# Design review: a nanobody against a cupin type-2 domain-containing protein

The surface under review belongs to a cupin type-2 domain-containing protein from Alphaproteobacteria. The nanobody covers a patch made mostly of loops, with a few helix and strand residues, where aromatic and aliphatic side chains mix with charged ones. Every structure and binding effect described here is computed by a predictive model, not measured.

Target sequence: MPQKKKIDVPSLPAKIGTLYPPPYHTNTRARVKRALGDTAGLTQFGVNMTTLPPGTWSALPHWHEKEDEFVYIVSGHPTLVYGDTEEQLAPGDCAGFKAGEEIGHCLQNRTDSDVIVLEVGSRIAGERAYYPGLDLMADTASDAFYHHLDGTPYADIKRRGPDDD

Starting nanobody: EVQLQESGGGLVQAGGSLRLSCAASGRTDSLNVMGWFRQAPGKEREFVAEILWLSGSTYYADSVKGRFTISRDNAKNTVYLQMNSLKPEDTAVYYCAATSWRRVVYDYWGQGTQVTVSS

Predicted starting complex, target first:
């Protein structure tokens, strides 16, 4: 049967939660992510449709060593945390985060309705991400992925969602 | 600053029930998540349950699912832990804890309340 080129987003599998090791997983337990770019076979950048239920963060405040990041607000009114500043966004608003800019950023849903965000990020080999103030680093080349800043890996890395401690 | 005060601990027989309370005071408008942890003698502090202040969503450690219920009373800035079907292995000091929107981890802690489950 011929396949449609259009992605049927509601039918895509959802990844719930994150790989953050305890205690860093608390605010992302309910994050819902659908991989649009991967579904389309795109390899040079990621494109994800992300739902943040009330109280949910898109990520810990973080910055990327090599990969650019861009977000577009589809629905809802998240707070953009960017270093020491906070700014509420509305549908249609955008933000970009240049690789190597050492200012932590994330979105937080401080409202009582879902936030829906389109997230785009480049994919570059040997990428690392850092979390200002935390003993945590992400290394895309490492099987463990998350490490302490001294390079030792966190143990027991797995996806942690609403049903995990 | 947020201050947390636990109450309701005590001695109870196995199979019994106990309800813990945690009252929050101070800058409570910044609170994001409240939860319960416990520490048995000689063991690491472990997660028990948490509730998102805004949504009311709850999450539990596997060891307590089906037996413990966390709830909140927003008007009193208080969370509760209803502990049913208690077992001797539930014996621990129970700590109330909280996060704020600008903190990644639990950084507000109560002083703890002892729960002892006798066989």
């Amino acid at each position: 049967m011929p396949q449609k080129k259009k992605i049927d987003v509601p039918s895509l599998p959802a990844k719930i939660g994150t790989l953050y090791p305890p205690p860093y997983h608390t605010n992302t337990r309910a994050r819902v992510k659908r991989a649009l770019g991967d579904t389309a076979g795109l390899t040079q950048f990621g494109v994800n449709m992300t739902t943040l239920p009330p109280g949910t963060w898109s990520a810990l405040p973080h910055w990327h060593e090599k990969e650019d990041e861009f977000v577009y607000i589809v629905s809802g009114h998240p707070t953009l945390v960017y270093g020491d500043t906070e700014e509420q966004l509305a549908p249609g608003d955008c933000a970009g985060f240049k690789a190597g800019e050492e200012i932590g950023h994330c979105l937080q849903n401080r409202t009582d309705s879902d936030v829906i965000v389109l997230e785009v990020g480049s994919r570059i080999a040997g990428e690392r991400a850092y979390y200002p103030g935390l003993d945590l680093m992400a290394d895309t080349a490492s099987d463990a992925f998350y490490h302490h800043l001294d390079g030792t890996p966190y143990a027991d890395i797995k996806r942690r969602g609403p049903d995990d401690d | 600053e947020v201050q947390l005060q636990e109450s309701g601990g005590g001695l109870v027989q196995a199979g019994g029930s106990l309800r813990l309370s945690c009252a929050a005071s101070g800058r409570t408008d910044s609170l994001n998540v409240m939860g319960w942890f416990r520490q048995a003698p000689g063991k690491e502090r472990e997660f028990v349950a948490e509730i998102l202040w805004l949504s009311g969503s709850t999450y539990y450690a596997d060891s307590v699912k089906g037996r413990f219920t966390i709830s909140r009373d927003n008007a009193k800035n208080t969370v509760y832990l209803q502990m049913n079907s208690l077992k001797p292995e539930d014996t621990a000091v129970y700590y109330c804890a909280a996060t704020s929107w600008r903190r990644v981890v639990y950084d507000y802690w109560g002083q703890g309340t002892q729960v002892t489950v006798s066989s």

Numbering runs sequentially along each chain, without an antibody scheme. At the start, the binder's CDR1 meets target Thr26 and Asn27, CDR2 reaches target Arg29, Pro54 and Gly55, and CDR3 spans target Tyr24, Trp57, Glu86 and their neighbours. Each mutant is built on and compared with the baseline, the best design so far.

## 1. Mutant R102N

For binding to the target, R102N is predicted to be harmful. Arg102 in CDR3 forms a salt bridge with target Glu86 and a hydrogen bond to the backbone of target Gly83. Asparagine keeps no steady contact, probably because it is short and uncharged. The starting design remains the baseline.

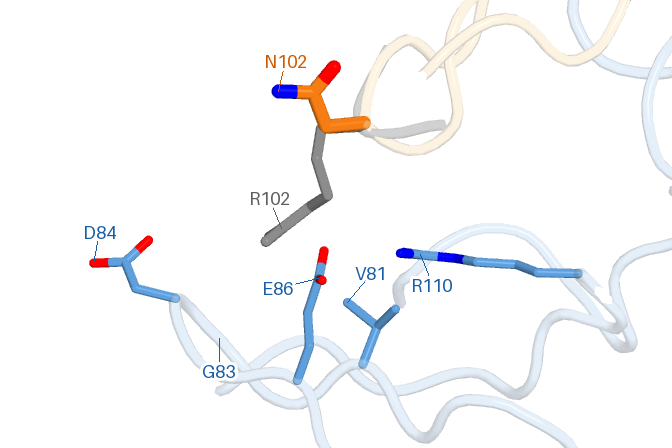
R102N near target Gly83, Asp84 and Glu86, with the old side chain gray, the new one orange and target residues blue. Here and below, any dashes link polar atoms that lie close in one sampled model; a bond that most other predictions lack is treated as absent in the text.

## 2. Mutant E50R, L52D, R102M

What E50R, L52D and R102M produce together is far weaker predicted binding. In the baseline, binder Glu50 pairs with target Arg29, binder Leu52 rests on target Gly55, and binder Arg102 pairs with target Glu86. The mutant cannot be placed reliably on the target. Removing both charge pairs is a plausible cause, but the individual effects cannot be separated.

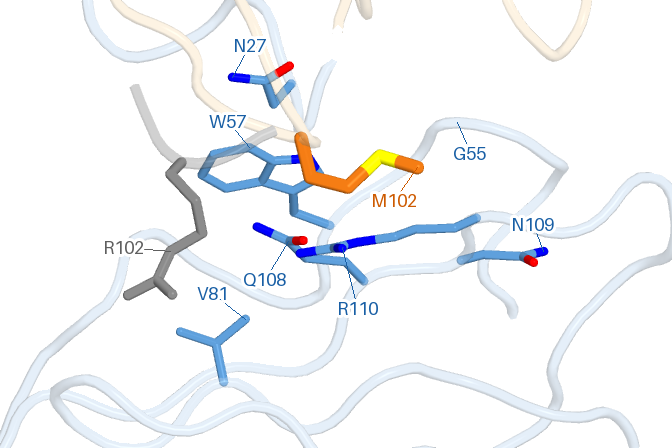
R102M overlaid on the baseline pose, with target Trp57, Val81 and Arg110.

## 3. Mutant V104F

The V104F change seems to hurt predicted binding badly. Val104 in CDR3 sits against a hydrophobic cluster of target Tyr24, Leu60 and Leu134. Phenylalanine is also hydrophobic, yet gives no dependable pose, which suggests that the site cannot accommodate its ring.

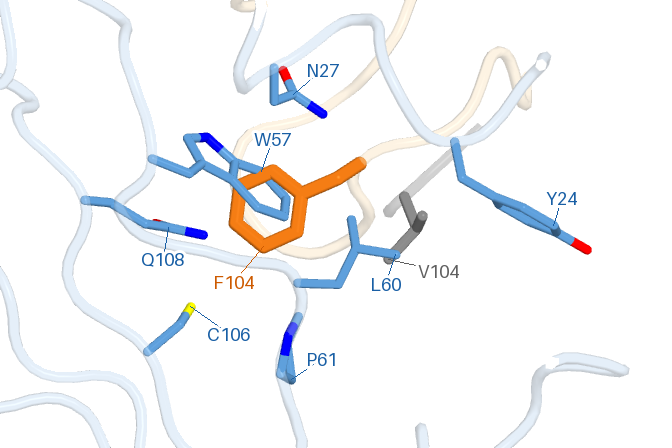
V104F overlaid on the baseline pose, with target Tyr24, Trp57 and Leu60.

## 4. Mutant W101Y

W101Y: a much worse binder in the prediction. Trp101 in CDR3 lies against target Gly55, Trp57, Gln108, Asn109 and Arg110, and its backbone hydrogen-bonds to that glutamine. With tyrosine, the binder's placement becomes uncertain. A single ring probably covers too little of the surface that the indole spans.

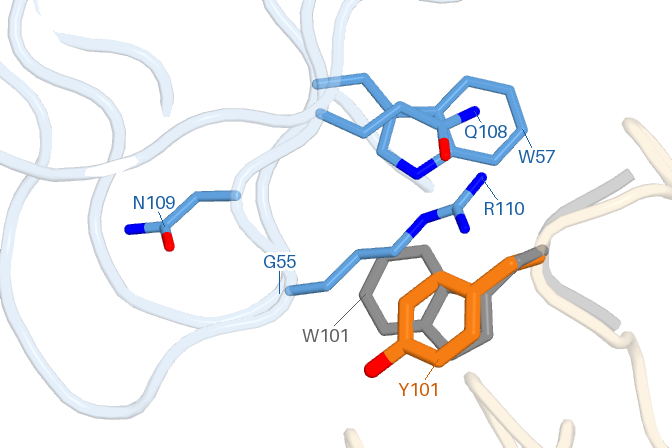
W101Y among target Gly55, Trp57, Gln108, Asn109 and Arg110.

## 5. Mutant E50R

On review, E50R has its predicted affinity flagged sharply down. The mutation replaces the CDR2 carboxylate that pairs with target Arg29 with a longer, positive side chain, and no trustworthy complex emerges. Repulsion in place of attraction is the likely reason. This mutation alone is enough for a large loss like that of mutant 2.

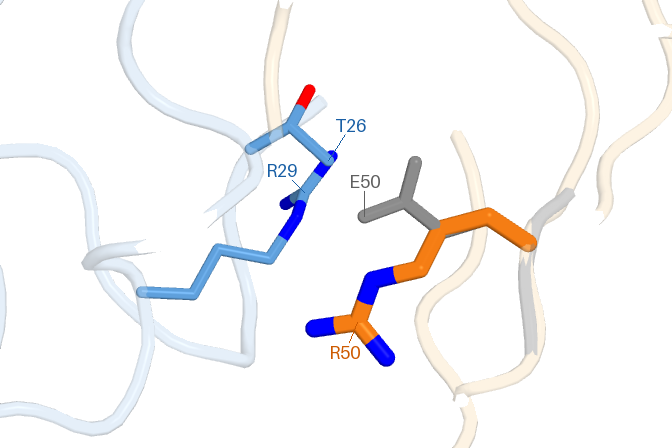
E50R overlaid on the baseline pose, with target Thr26 and Arg29.

## 6. Mutant N32Q

For binding to the target, N32Q is modelled as harmful. Asn32 in CDR1 hydrogen-bonds to target Asn27. The longer glutamine keeps that bond and adds others to target Trp57 and the Gly55 backbone. Elsewhere, the backbone of binder Val104 gains a bond to target Asn27, while binder Val33 loses its packing against target Thr26. These mostly added contacts do not readily explain the decline.

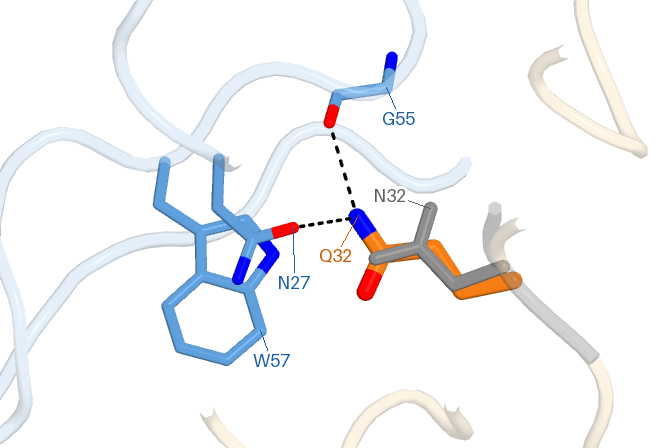
N32Q beside target Asn27, Gly55 and Trp57.

## 7. Mutant W101Q

What W101Q produces, where the target is concerned, is much weaker computed binding. Glutamine can donate a hydrogen bond as tryptophan can, but has no broad ring to lay against target Trp57 and Arg110. The pose is unresolved, consistent with CDR3 needing the indole's shape here.

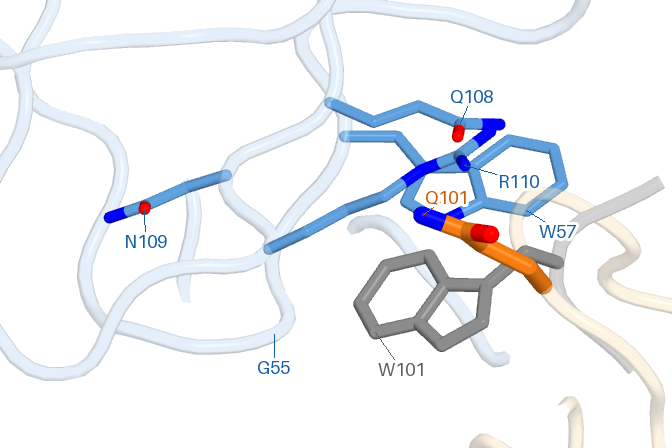
W101Q overlaid on the baseline pose, with target Trp57, Gln108 and Arg110.

## 8. Mutant R102V

The R102V change seems to hurt modelled binding severely. Valine offers neither the charge that suits target Glu86 nor a side-chain donor for target Gly83, and the binder finds no reliable position. The loss exceeds that with asparagine, perhaps because a branched, nonpolar residue also suits this part of CDR3 poorly.

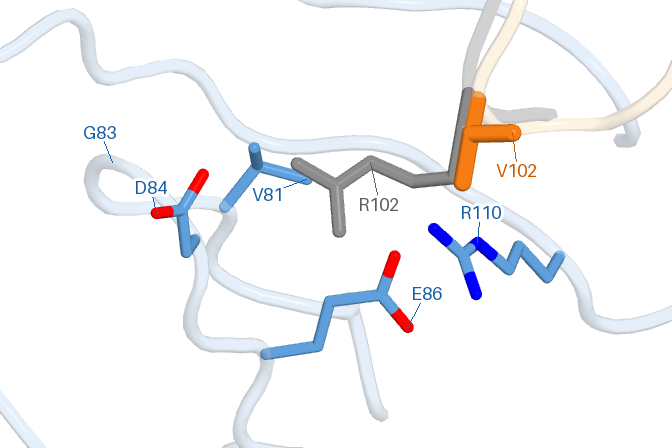
R102V near target Val81, Gly83 and Glu86.

## 9. Mutant R102K, V104R, Y106F

R102K, V104R and Y106F: a far worse predicted binder, with no credible pose. Within CDR3, lysine keeps the charge facing target Glu86, and phenylalanine removes a hydroxyl from a residue that only grazes target Thr26. Arginine brings bulk and charge to the position facing target Leu60 and Leu134. That looks the most disruptive chemically, but this mutant does not isolate it.

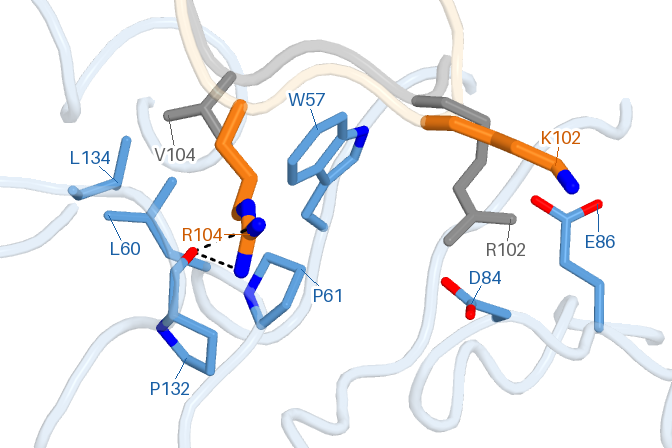
V104R and R102K with target Trp57, Leu60, Glu86 and Leu134.

## 10. Mutant R102G

The affinity flag for R102G points steeply down in the prediction. Glycine gives up the bonds to target Glu86 and Gly83 and only brushes target Trp57, Gln108 and Arg110. Binder Lys65, Trp101 and Val105 also lose contacts with target Asp163, Asn109 and Pro23, respectively. A more flexible CDR3 may compound the missing salt bridge.

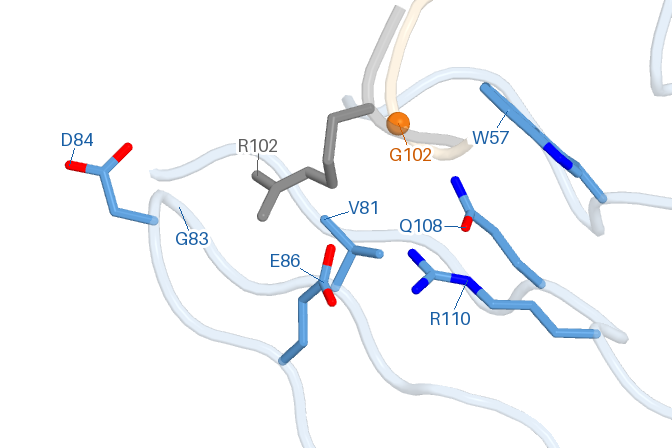
R102G with target Trp57, Gly83, Glu86 and Arg110.

## 11. Mutant W101E

For binding to the target, W101E is predicted to be very harmful. Glutamate could in principle pair with target Arg110, but no convincing complex forms. With tyrosine and glutamine also faring badly, the likeliest reading is that the surface from target Trp57 to Arg110 needs a large, flat partner in CDR3.

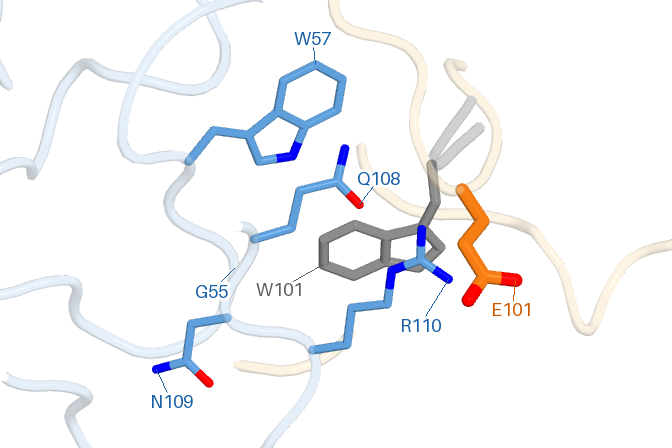
W101E overlaid on the baseline pose, with target Trp57, Gln108 and Arg110.

## 12. Mutant V104P

What V104P produces is tighter predicted binding. Proline keeps valine's contacts with target Leu60 and Leu134 and trades target Tyr24 for Trp57. Binder Leu54 gains packing against target Pro54 and Gly55, while binder Tyr59, Lys65 and Trp101 lose contacts with target Pro162, Asp163 and Asn109, respectively.

Proline's compact ring may fit where phenylalanine's does not, and its restricted backbone may steady CDR3. This mutant becomes the baseline.

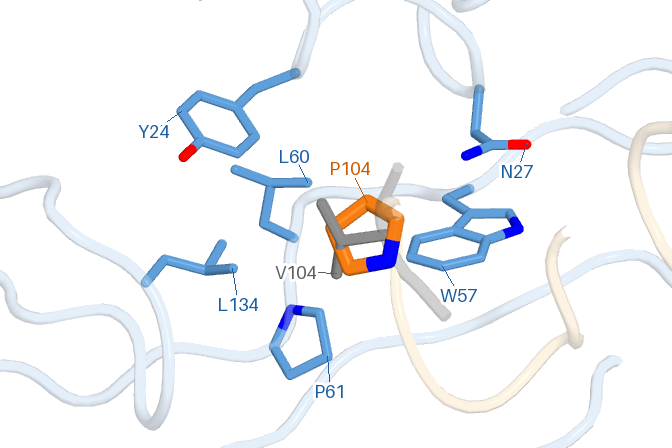
V104P among target Tyr24, Trp57, Leu60 and Leu134.

## 13. Mutant V105I

The V105I change seems to do almost nothing to predicted binding. In this baseline, Val105 in CDR3 only skims target Tyr24 and Leu134. Isoleucine's extra carbon brings it against that leucine without an evident benefit, so valine stays.

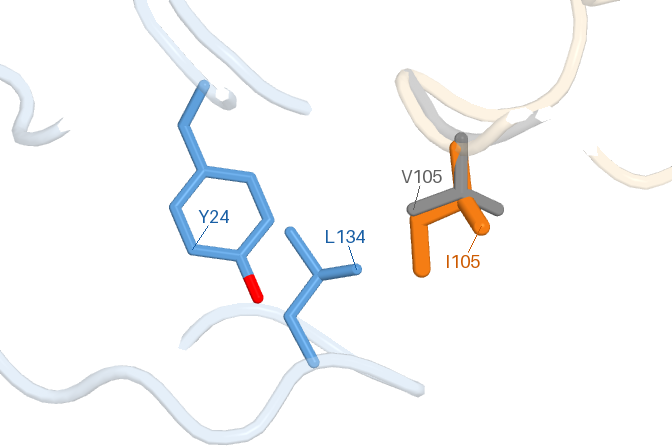
V105I beside target Tyr24 and Leu134.

## 14. Mutant S100D

S100D: a worse binder, as modelled. Either side chain at this CDR3 position makes only glancing contact with target Trp57. Binder Asn32, Trp101 and Val105 gain contacts, while binder Leu54 loses its packing against target Gly55. These shifts leave the result unexplained, though the added charge may disturb the loop. Serine stays.

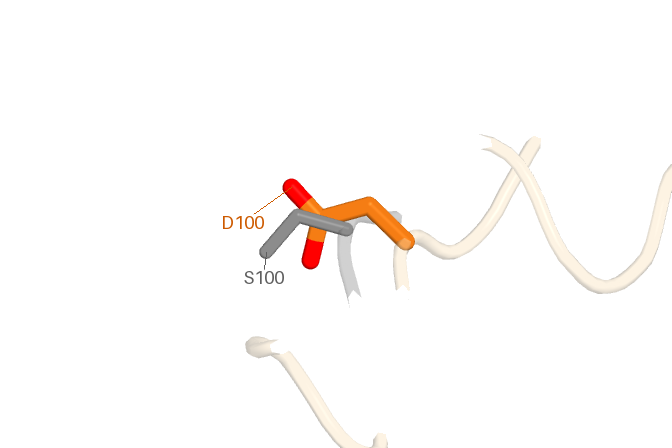
S100D, with no target residue close enough to be drawn.

## 15. Mutant Y59T, R102N, R103K

For Y59T, R102N and R103K together, predicted affinity reads about flat. Thr59 in CDR2 keeps tyrosine's contact with target Arg29 and adds a hydrogen bond to the backbone of target Pro162. In CDR3, Asn102 loses the bonds to target Glu86 and Gly83, while position 103 stays marginal. At target Gly55, binder Asn32 gains contact and binder Leu54 loses it.

R102N alone is unfavorable in mutant 1, so either its companions or the Pro104 background may offset its cost. None of these mutations is carried forward.

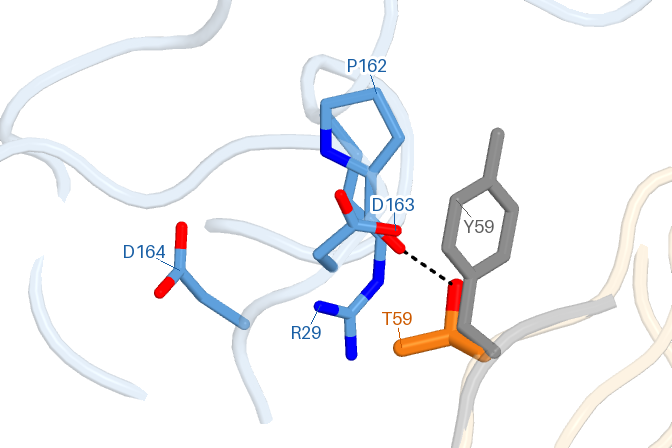
Y59T with target Arg29, Pro162 and Asp163, the old binder overlaid on the new pose.

## 16. Mutant W53L

For binding to the target, W53L is predicted to be beneficial. Neither tryptophan nor leucine at this CDR2 position holds a steady target contact, so the interface offers no direct explanation. A smaller side chain might let the loop settle more favorably. W53L joins V104P in the baseline.

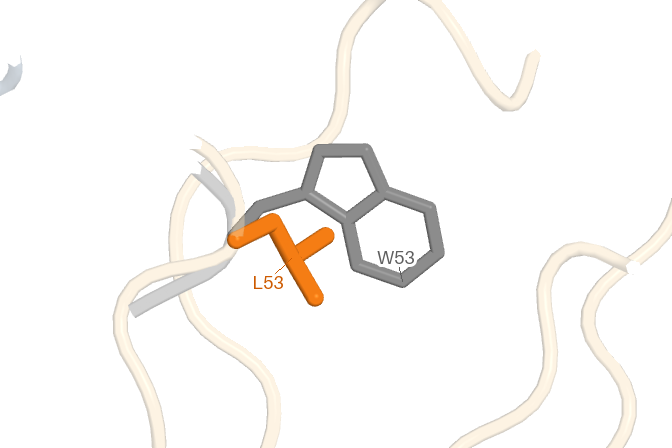
W53L, with no target residue near enough to be shown.

## 17. Mutant L52I, R103S, D107N

What L52I, R103S and D107N produce together is tighter computed binding. In CDR2, Leu52 by now only grazes target Thr26, whereas isoleucine sits against target Gly55. In CDR3, position 103 stays at the fringe of the interface, and position 107 has no steady target contact before or after.

Binder Asn32 gains packing and a hydrogen bond at target Gly55, and binder Trp101 regains target Asn109. Binder Glu50, Leu54 and Arg102 lose contacts with target Thr26, Gly55 and Asp84, respectively. A closer fit around that glycine may contribute, but no single mutation can take the credit. All three enter the baseline.

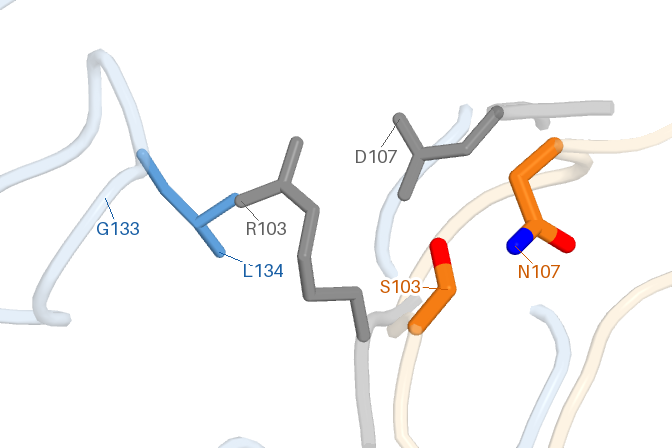
R103S and D107N with target Gly133 and Leu134.

## 18. Mutant S100A

S100A leaves the predicted affinity flag essentially flat. Alanine, like serine, hardly reaches target Trp57, and the backbone of binder Pro104 loses a hydrogen bond to target Asn27 at no clear cost. The hydroxyl at this CDR3 position appears dispensable, but the baseline keeps serine.

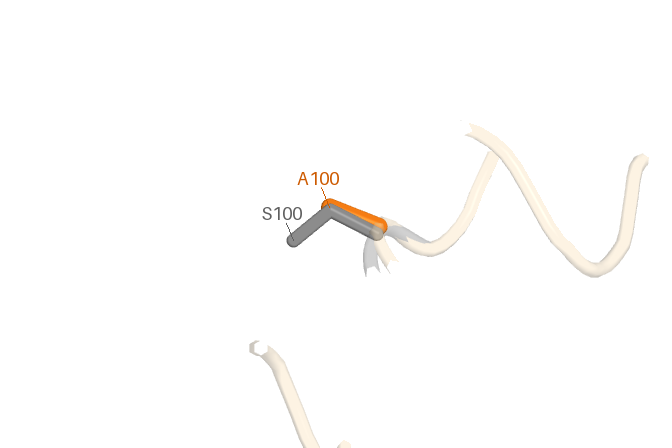
S100A, with no target residue within drawing distance.

## The resulting design

The best design is mutant 17, which carries L52I, W53L, R103S, V104P and D107N. It is predicted to bind far better than the starting nanobody, and its interface is modelled with confidence.

Final sequence: EVQLQESGGGLVQAGGSLRLSCAASGRTDSLNVMGWFRQAPGKEREFVAEIILLSGSTYYADSVKGRFTISRDNAKNTVYLQMNSLKPEDTAVYYCAATSWRSPVYNYWGQGTQVTVSS

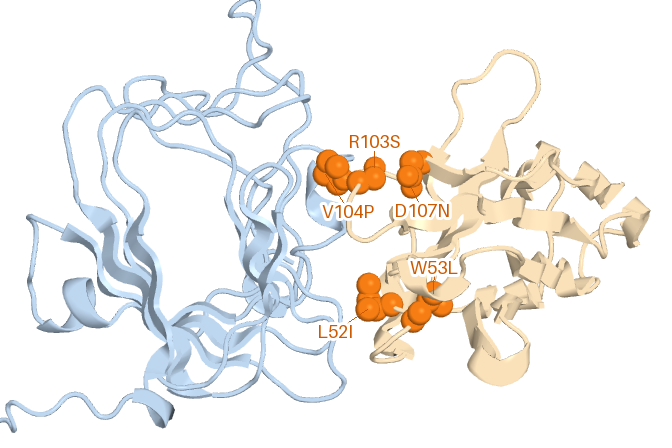
The whole final complex, with the target pale blue, the binder pale orange and side chains that differ from the start as orange spheres.

## What this target wants from a binder

The predictions favor an interface built around CDR3. Binder position 101 calls for tryptophan, spread across target Gly55, Trp57 and Gln108 to Arg110. Position 102 prefers arginine, which reaches target Glu86 and the Gly83 backbone, although asparagine is tolerated in one combination. Position 104 suits a compact nonpolar residue against target Leu60 and Leu134, with proline the best of those tried.

Outside CDR3, the favored design has Glu50 opposite target Arg29, Asn32 bonded to target Asn27, and aliphatic side chains at 52 and 54 against target Gly55 and Pro54. Leucine is preferred to tryptophan at binder position 53, despite making no steady contact. Alanine at 100 and isoleucine at 105 are about neutral.

The predictions argue against replacing binder Trp101, reversing the charge at 50, or placing valine or glycine at 102, a bulky ring at 104, aspartate at 100 or glutamine at 32. Those last two mutations both add contacts yet weaken predicted binding, so extra contacts alone are a poor reason to keep a mutation.